# A nanobody interface with a Bacillota methyltransferase

The starting design was a 122-residue nanobody set against a helix, a strand and an adjoining loop of its target, demethylmenaquinone methyltransferase / 2-methoxy-6-polyprenyl-1,4-benzoquinol methylase from Bacillota. All structures and binding effects here came from computation rather than measurement.

Target sequence: MAELLMKNIKAIACDRLAVQSMDHMNNGAGCHHPARVLNGCEGKSDWDTGLNDSGDTWKEKVAAFFDHMAPGWDVRLVTNDAKINLILDSAGVKEHTVVLDVACGTGVLFPFFLERNAAHVIGVDISPQMALIAAQKHLDPRIEVICGDIETIPVRRLCDCCVIYNAFPHFEDPQRLIARLLQWLKPEGRLTIAHSMSLEALRRHHAGHARHISREMLSADEMAEMLAPWFTVDTKISDDEKYIVSGGRSTR

Starting nanobody: QVQLQESGGGLVQAGGSLRLSCAASGTIFRLSSSGWYRQAPGKERELVAGINAFGGTYYADSVKGRFTISRDNAKNTVYLQMNSLKPEDTAVYYCAVSTSLNRLRGGDYDYWGQGTQVTVSS

Computed backbone of the complex, before any changes:
């Protein structure tokens, strides 16, 4: 998971949402004595202890992890506009596009979709805290934010483009996710899976702090192979700085 | 799995007041947007009032100043306070909930109640 600094995000909005969210999370996940502050367990945070030993599902662990990380997320967020715009060029985001942003976090991509005159943006995140921040920060009526599980929420409208940015390893079953996204995509729709770091950096990042909620990321070739039954993959970029696999839905 | 149950409808004289309630089952209510729709016989369903997860509100021009939408997250309930009722307010009123955090008007709602009749007599 990349931490990116967003230039235009106000700390006041994040602080307000984080305070509300932290109260909710602390009531659900903490230890029962004075040492239940996030660093009260030896060498472990409360989220690690509660998640790993609670019998929580993969999705519950992902939601809890990002709820814990959401306070101050945008302050730590560093964006590369050129990299993001290359990803969105590959995704085909343009005027009149209906975009599905899967695992949208705090909405880092939303300003870029709007600058390209997207007709509608549906951001989905399983983390209540991430989704609340995204919805509070992004007031344009073209933006809709859903807190929920992309695999089970109702399909609202078919989308031209689906983007999974810096999030694909957090999905337990890539095949199940892809099958679900086919229900969200128009027959001519495009799926783009991208990261703002190299495959090597991404694998190292997810082998550490986030390993219990991350699968090892596929190479661009392996990803294209996974998508091939349903997509014509015409973009495969995996270099020292970024990872982009994008394809249009096959008509066959 | 959200289920919605409306209550508080009925017969009232013009100029009177009613308060509609919609109880939602499920913990996603505080992370949702809610709305009240109405449908008179022979007319299309119209959004009367909306409230998002942050407490922002929307009102149709025909009810602005007379109706107030509110929510109580502890009770998983959204309310519509209807004051200064007019015969043209007669309709079946439907509670609707969207999984979107920020919906105030228009668009698709995911879950719907069965409706409660409001009849305003002259």

Numbering runs sequentially along each chain, without an antibody scheme. The binder's Leu31 (CDR1) and Phe54 (CDR2) rested on the target helix spanning Pro128 to Gln136. In CDR3, Leu101 and Asn102 touched that helix while hydrogen-bonding to the backbone of the target strand around Val145. The binder's Ser98, Thr99, Ser100, Asp108 and Asp110 gathered around target Arg156 in the loop.

## The helix face and the strand edge

With p.Leu31Ser, computed binding went down. Leucine had covered target Pro128 and Leu132, whereas serine met Cys147 in a shifted pose. A small polar side chain was probably a poor cover for this nonpolar patch.

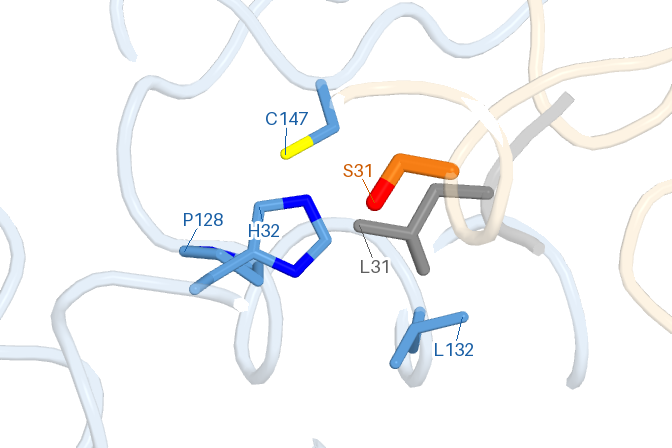
The site of p.Leu31Ser, with the old side chain gray, the new one orange, and target His32, Pro128, Leu132 and Cys147 blue. In every panel, a dashed line is a polar contact in that particular model; the text follows the consensus of the predictions, so the two can differ.

The substitution p.Ser100Ala left predicted binding about the same and was not kept. Alanine still lay against target Glu144 but lost serine's hydrogen bonds to Glu144 and Arg156. Either these were worth little, or a new salt bridge from binder Asp108 to target Arg157 compensated.

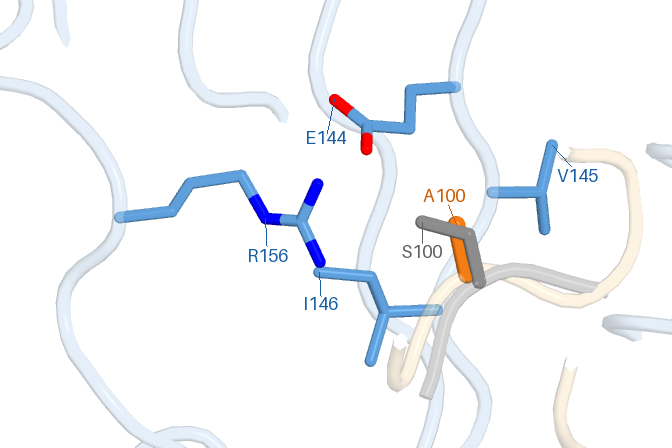
The site of p.Ser100Ala, with target Glu144, Val145, Ile146 and Arg156.

For p.Leu31Trp, expected affinity hardly moved, and leucine stayed. Tryptophan retained target Pro128 and Leu132 and reached Cys147, while binder Leu101 lost touch with target Leu132. Set beside serine, this suggested that nonpolar coverage mattered more than added bulk.

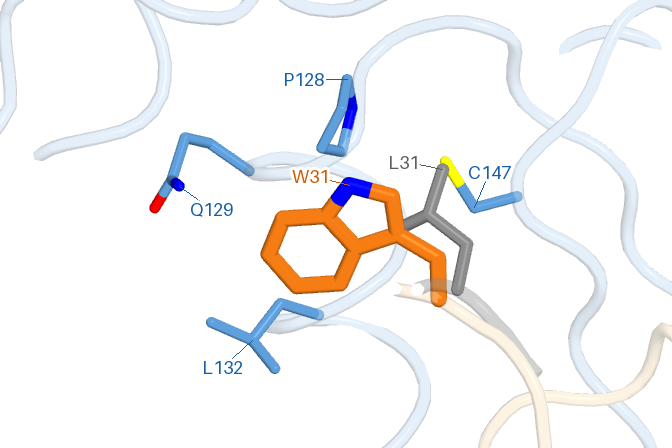
The old binder overlaid on the p.Leu31Trp pose, with target Pro128, Leu132 and Cys147.

The variant p.Leu101Pro was a far poorer predicted binder and could not be placed reliably. Leucine had nestled against target Ala131, Leu132 and Ala135, its backbone hydrogen-bonded to that of Val145. Proline lacks an amide hydrogen and constrains the chain, so it may have disrupted both roles.

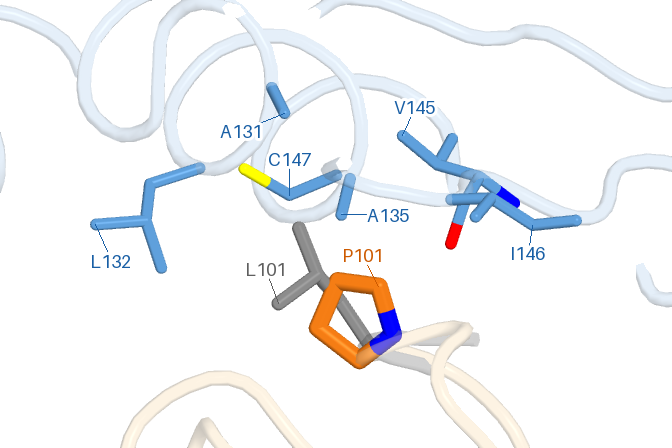
The p.Leu101Pro variant overlaid on the earlier pose, with target Ala131, Leu132, Ala135 and Val145.

Next door, p.Asn102Ile was predicted to destabilize the complex severely. No dependable pose emerged. Asparagine had hydrogen-bonded to the backbone of target Ile143 and Val145, and a hydrocarbon side chain presumably could not sustain that arrangement.

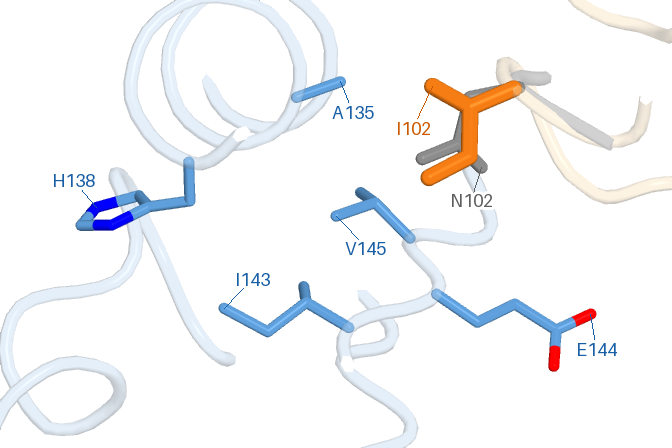
The site of p.Asn102Ile, with target Ala135, Ile143 and Val145.

## CDR2 and the flanks of CDR3

Computed binding fell steeply with p.Leu31Met + p.Phe54Asn + p.Ser100Leu + p.Asp108Glu. The original residues had touched the target's helix, Glu144 and Arg156. With several substitutions and no trustworthy new pose, the loss could not be assigned to any one.

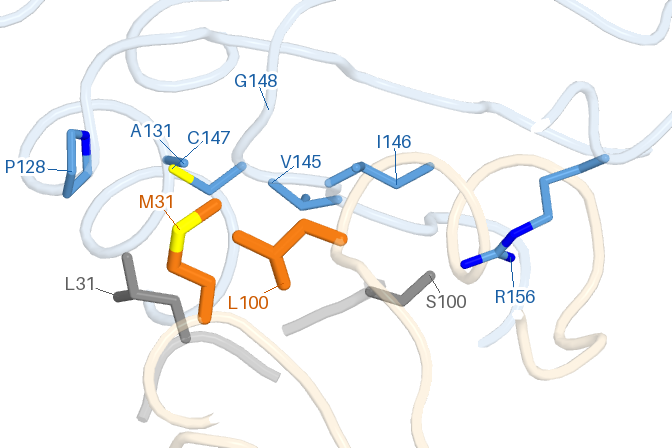
The substitutions p.Ser100Leu and p.Leu31Met overlaid on the earlier pose, with target Pro128, Ile146, Cys147 and Arg156.

On its own, p.Phe54Leu was predicted to boost binding, and it became the running best. Leucine kept target Ala135 and Gln136 but gave up Leu132. A smaller aliphatic group may have fitted the helix more comfortably, although the contacts alone did not explain the gain.

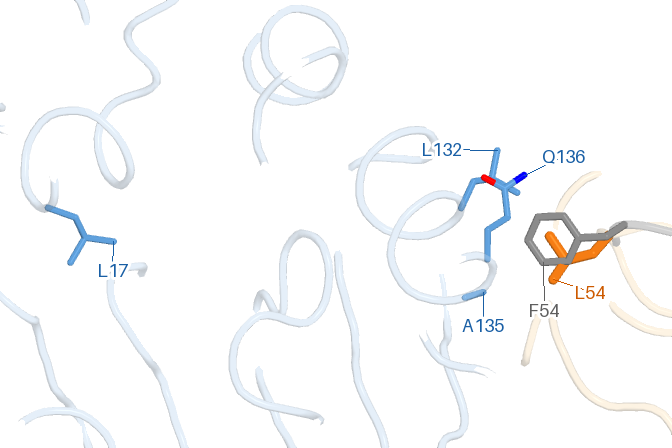
The site of p.Phe54Leu, with target Leu132, Ala135 and Gln136.

Adding p.Arg103Tyr in CDR3 made little difference to computed binding, so the running best stood. Arginine had formed a salt bridge with target Glu144 but also sat near the positive Arg156. Tyrosine made no lasting contact. Losing an attraction and a repulsion together may have balanced out.

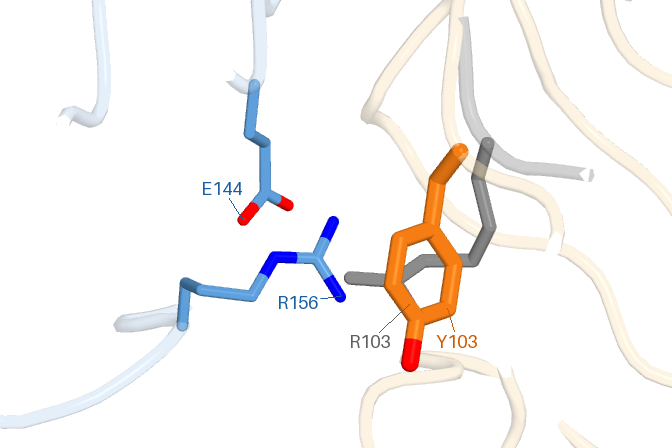
The site of p.Arg103Tyr, with target Glu144 and Arg156.

The combination p.Leu31Ile + p.Leu54Phe + p.Thr99Val + p.Asp110Glu was expected to reduce affinity greatly. Binder Ile31 left target Pro128 and Leu132, touching Ile12 and Cys147, and binder Leu101 lost target Ala135. Valine traded a hydrogen bond with target Arg156 for contact with Ile146, while glutamate preserved the salt bridge to Arg156. Restoring phenylalanine and disturbing the helix contacts were plausible costs, though their shares were unknown.

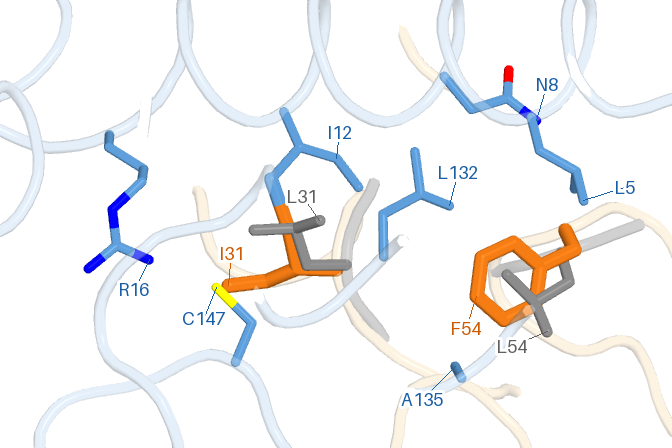
The old binder overlaid on the new pose at p.Leu54Phe and p.Leu31Ile, with target Leu5, Ile12, Leu132, Ala135 and Cys147.

The variant p.Leu31Phe + p.Thr99Ile + p.Asn102Phe + p.Arg103Tyr was a much poorer predicted binder, with no credible placement. It again removed the asparagine that bonded to the target strand, a likely cause, although the other substitutions could have contributed.

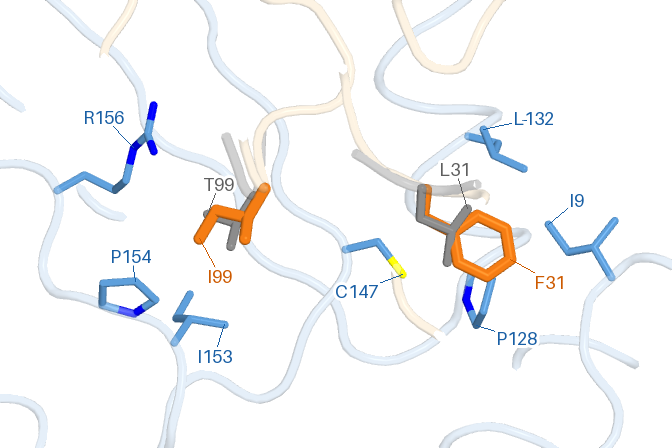
The sites of p.Thr99Ile and p.Leu31Phe, with target Pro128, Leu132, Pro154 and Arg156.

## The target loop and the interface rim

Together, p.Thr99Val + p.Arg103Tyr + p.Asp108Gln + p.Asp110Glu were predicted to stabilize the complex, and all were carried forward. Where threonine had hydrogen-bonded to target Arg156, binder Val99 lay against target Ile146, Pro154 and Arg156. Binder Gln108 made a backbone hydrogen bond to that arginine, and Glu110 kept the salt bridge while adding close contact with it and with target Pro154. Tyrosine only grazed the surface. Snugger packing around the loop probably helped. The valine and glutamate had also appeared in a losing combination, a reminder that a group's outcome does not describe each member.

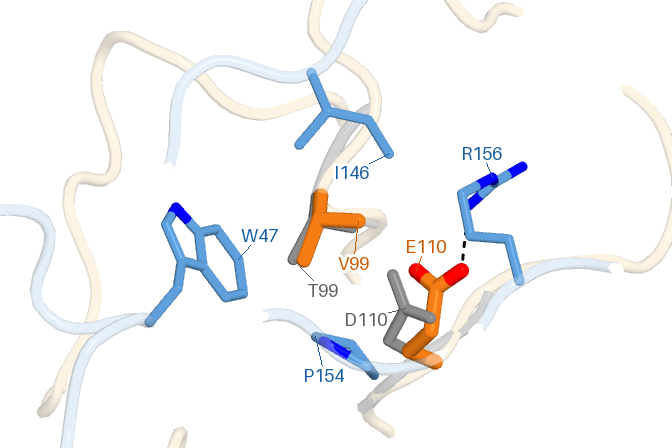
The old binder overlaid on the new pose at p.Thr99Val and p.Asp110Glu, with target Ile146, Pro154 and Arg156.

With p.Ile28Asp + p.Arg30Tyr + p.Gly106Pro, computed binding went up, giving a new running best. Binder positions 28 (CDR1) and 106 (CDR3) made no persistent contact before or after, and position 30 (CDR1) still only brushed target Pro128 and Leu132. Elsewhere, binder Ser100 and Gln108 gained contact with target Arg156. The effect may have been indirect, perhaps through proline stiffening CDR3, but no substitution was tested alone.

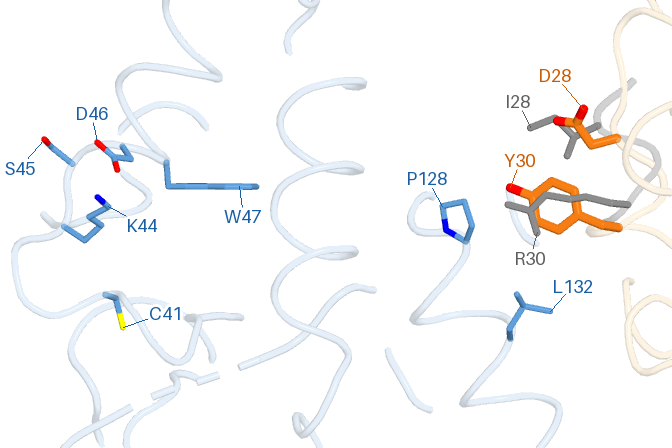
The sites of p.Arg30Tyr and p.Ile28Asp, with target Lys44, Trp47, Pro128 and Leu132.

## CDR3 across the helix, strand and loop

The set p.Tyr30Trp + p.Ser98Phe + p.Leu101Val was predicted to diminish binding sharply. Valine kept the backbone bond to target Val145 but no longer reached Ala131 or Leu132. Phenylalanine replaced serine's hydrogen bond to target Arg156 with packing against Glu144 and Arg156, and tryptophan settled on target Pro128 and Leu132. The pose moved, and binder Val99, Ser100 and Gln108 each lost an interaction with target Arg156. The new aromatic contacts apparently could not repay these losses.

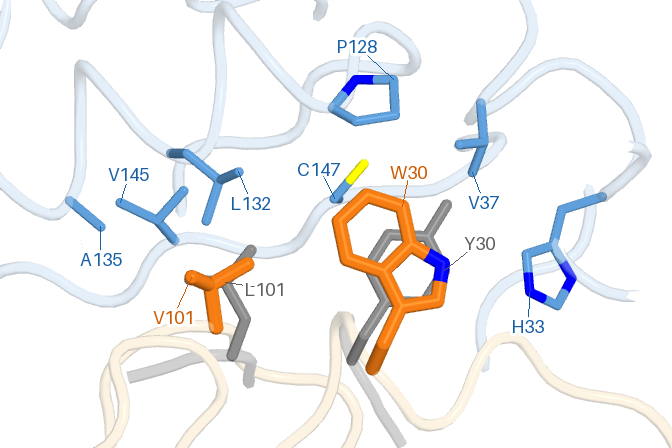
The old binder overlaid on the new pose at p.Leu101Val and p.Tyr30Trp, with target Pro128, Leu132, Ala135 and Val145.

Tried on this running best, p.Leu101Pro again sent computed binding far down and left no reliable pose. Gains elsewhere seemingly could not replace leucine's hold on the target's helix and strand.

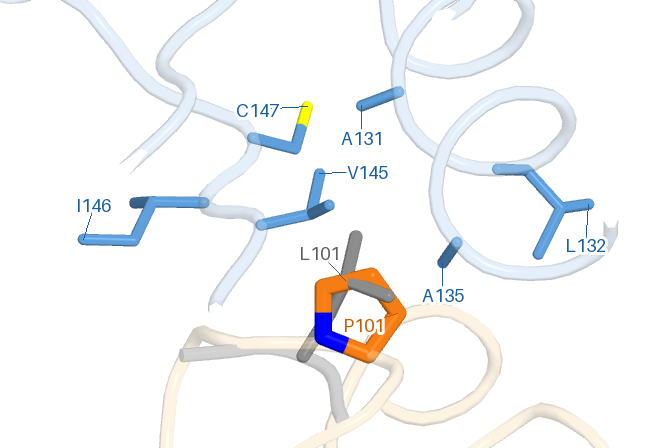
The site of p.Leu101Pro, with target Ala131, Leu132, Ala135 and Val145.

For p.Tyr103Leu + p.Arg105Glu + p.Glu110Arg, a large reduction in affinity was expected. Binder Arg110 still touched target Pro154 but lost the salt bridge to Arg156, and binder Ser98 lost its hydrogen bond there too. Leucine gave up tyrosine's contact with target Glu144, while position 105 went from glancing contacts to no steady ones. Reversing the charge that had paired with target Arg156 was the likeliest cause, though it was not isolated.

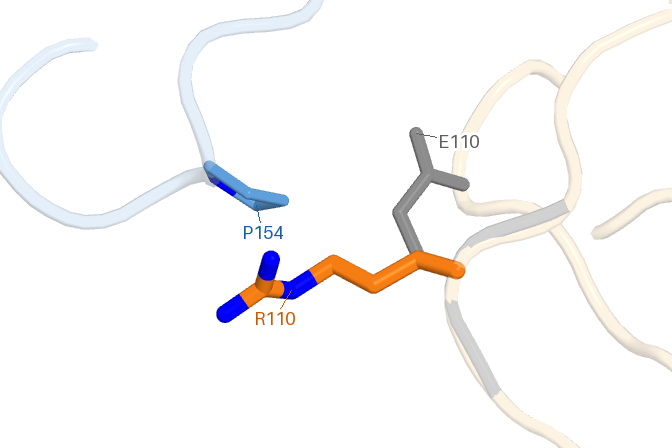
The old binder overlaid on the new pose at p.Glu110Arg, with target Pro154.

The variant p.Leu31Ile + p.Leu54Ile + p.Leu101Thr + p.Tyr103Glu was a poorer predicted binder. Threonine hydrogen-bonded to the backbone of target Val145 but lost leucine's packing, and binder Ile31 lost target Leu132. Position 54 kept its partners. A new salt bridge from binder Glu103 to target Arg156 apparently did not offset the thinner nonpolar contact.

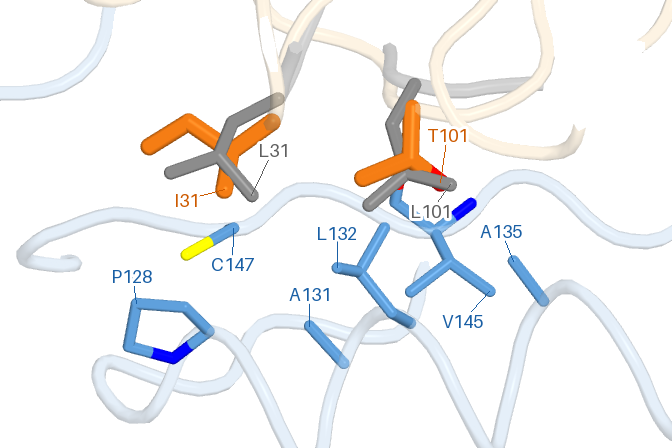
The sites of p.Leu101Thr and p.Leu31Ile, with target Pro128, Ala131, Leu132, Ala135 and Val145.

## The interface as a whole

The overall best, a far better predicted binder than the start, carried p.Ile28Asp + p.Arg30Tyr + p.Phe54Leu + p.Thr99Val + p.Arg103Tyr + p.Gly106Pro + p.Asp108Gln + p.Asp110Glu. Its interface was modelled with confidence.

Final nanobody: QVQLQESGGGLVQAGGSLRLSCAASGTDFYLSSSGWYRQAPGKERELVAGINALGGTYYADSVKGRFTISRDNAKNTVYLQMNSLKPEDTAVYYCAVSVSLNYLRPGQYEYWGQGTQVTVSS

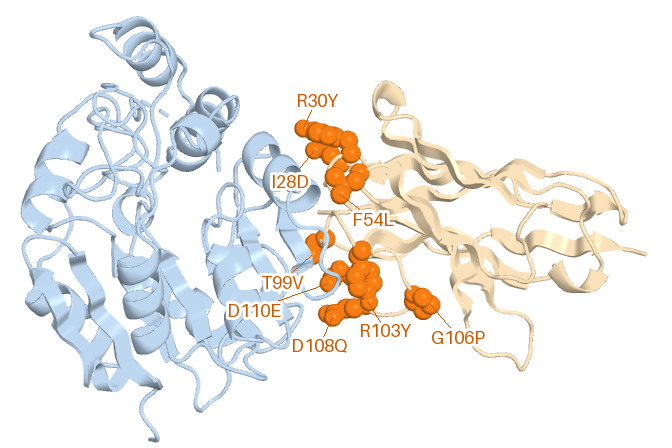
The whole final complex, with the target pale blue, the binder pale orange and side chains that differ from the start as orange spheres.

The predictions favored a CDR3 anchored by Leu101, which joined helix packing to a backbone bond with the target strand, and by Asn102, which hydrogen-bonded along that strand. On the helix, they favored nonpolar coverage from binder position 31 and leucine over phenylalanine at 54. Around target Arg156, the preferred arrangement combined the binder's small polar Ser98, nonpolar Val99, neutral Gln108 and acidic Glu110, although that evidence came from grouped substitutions, as did the support for Asp28, Tyr30 and Pro106. Binder positions 100 and 103 tolerated alanine and tyrosine, respectively. The predictions disfavored serine at 31, proline at 101 and hydrophobic replacements at 102, and, less certainly, shorter branched residues at 101, a bulky ring at 98 and a positive charge at 110.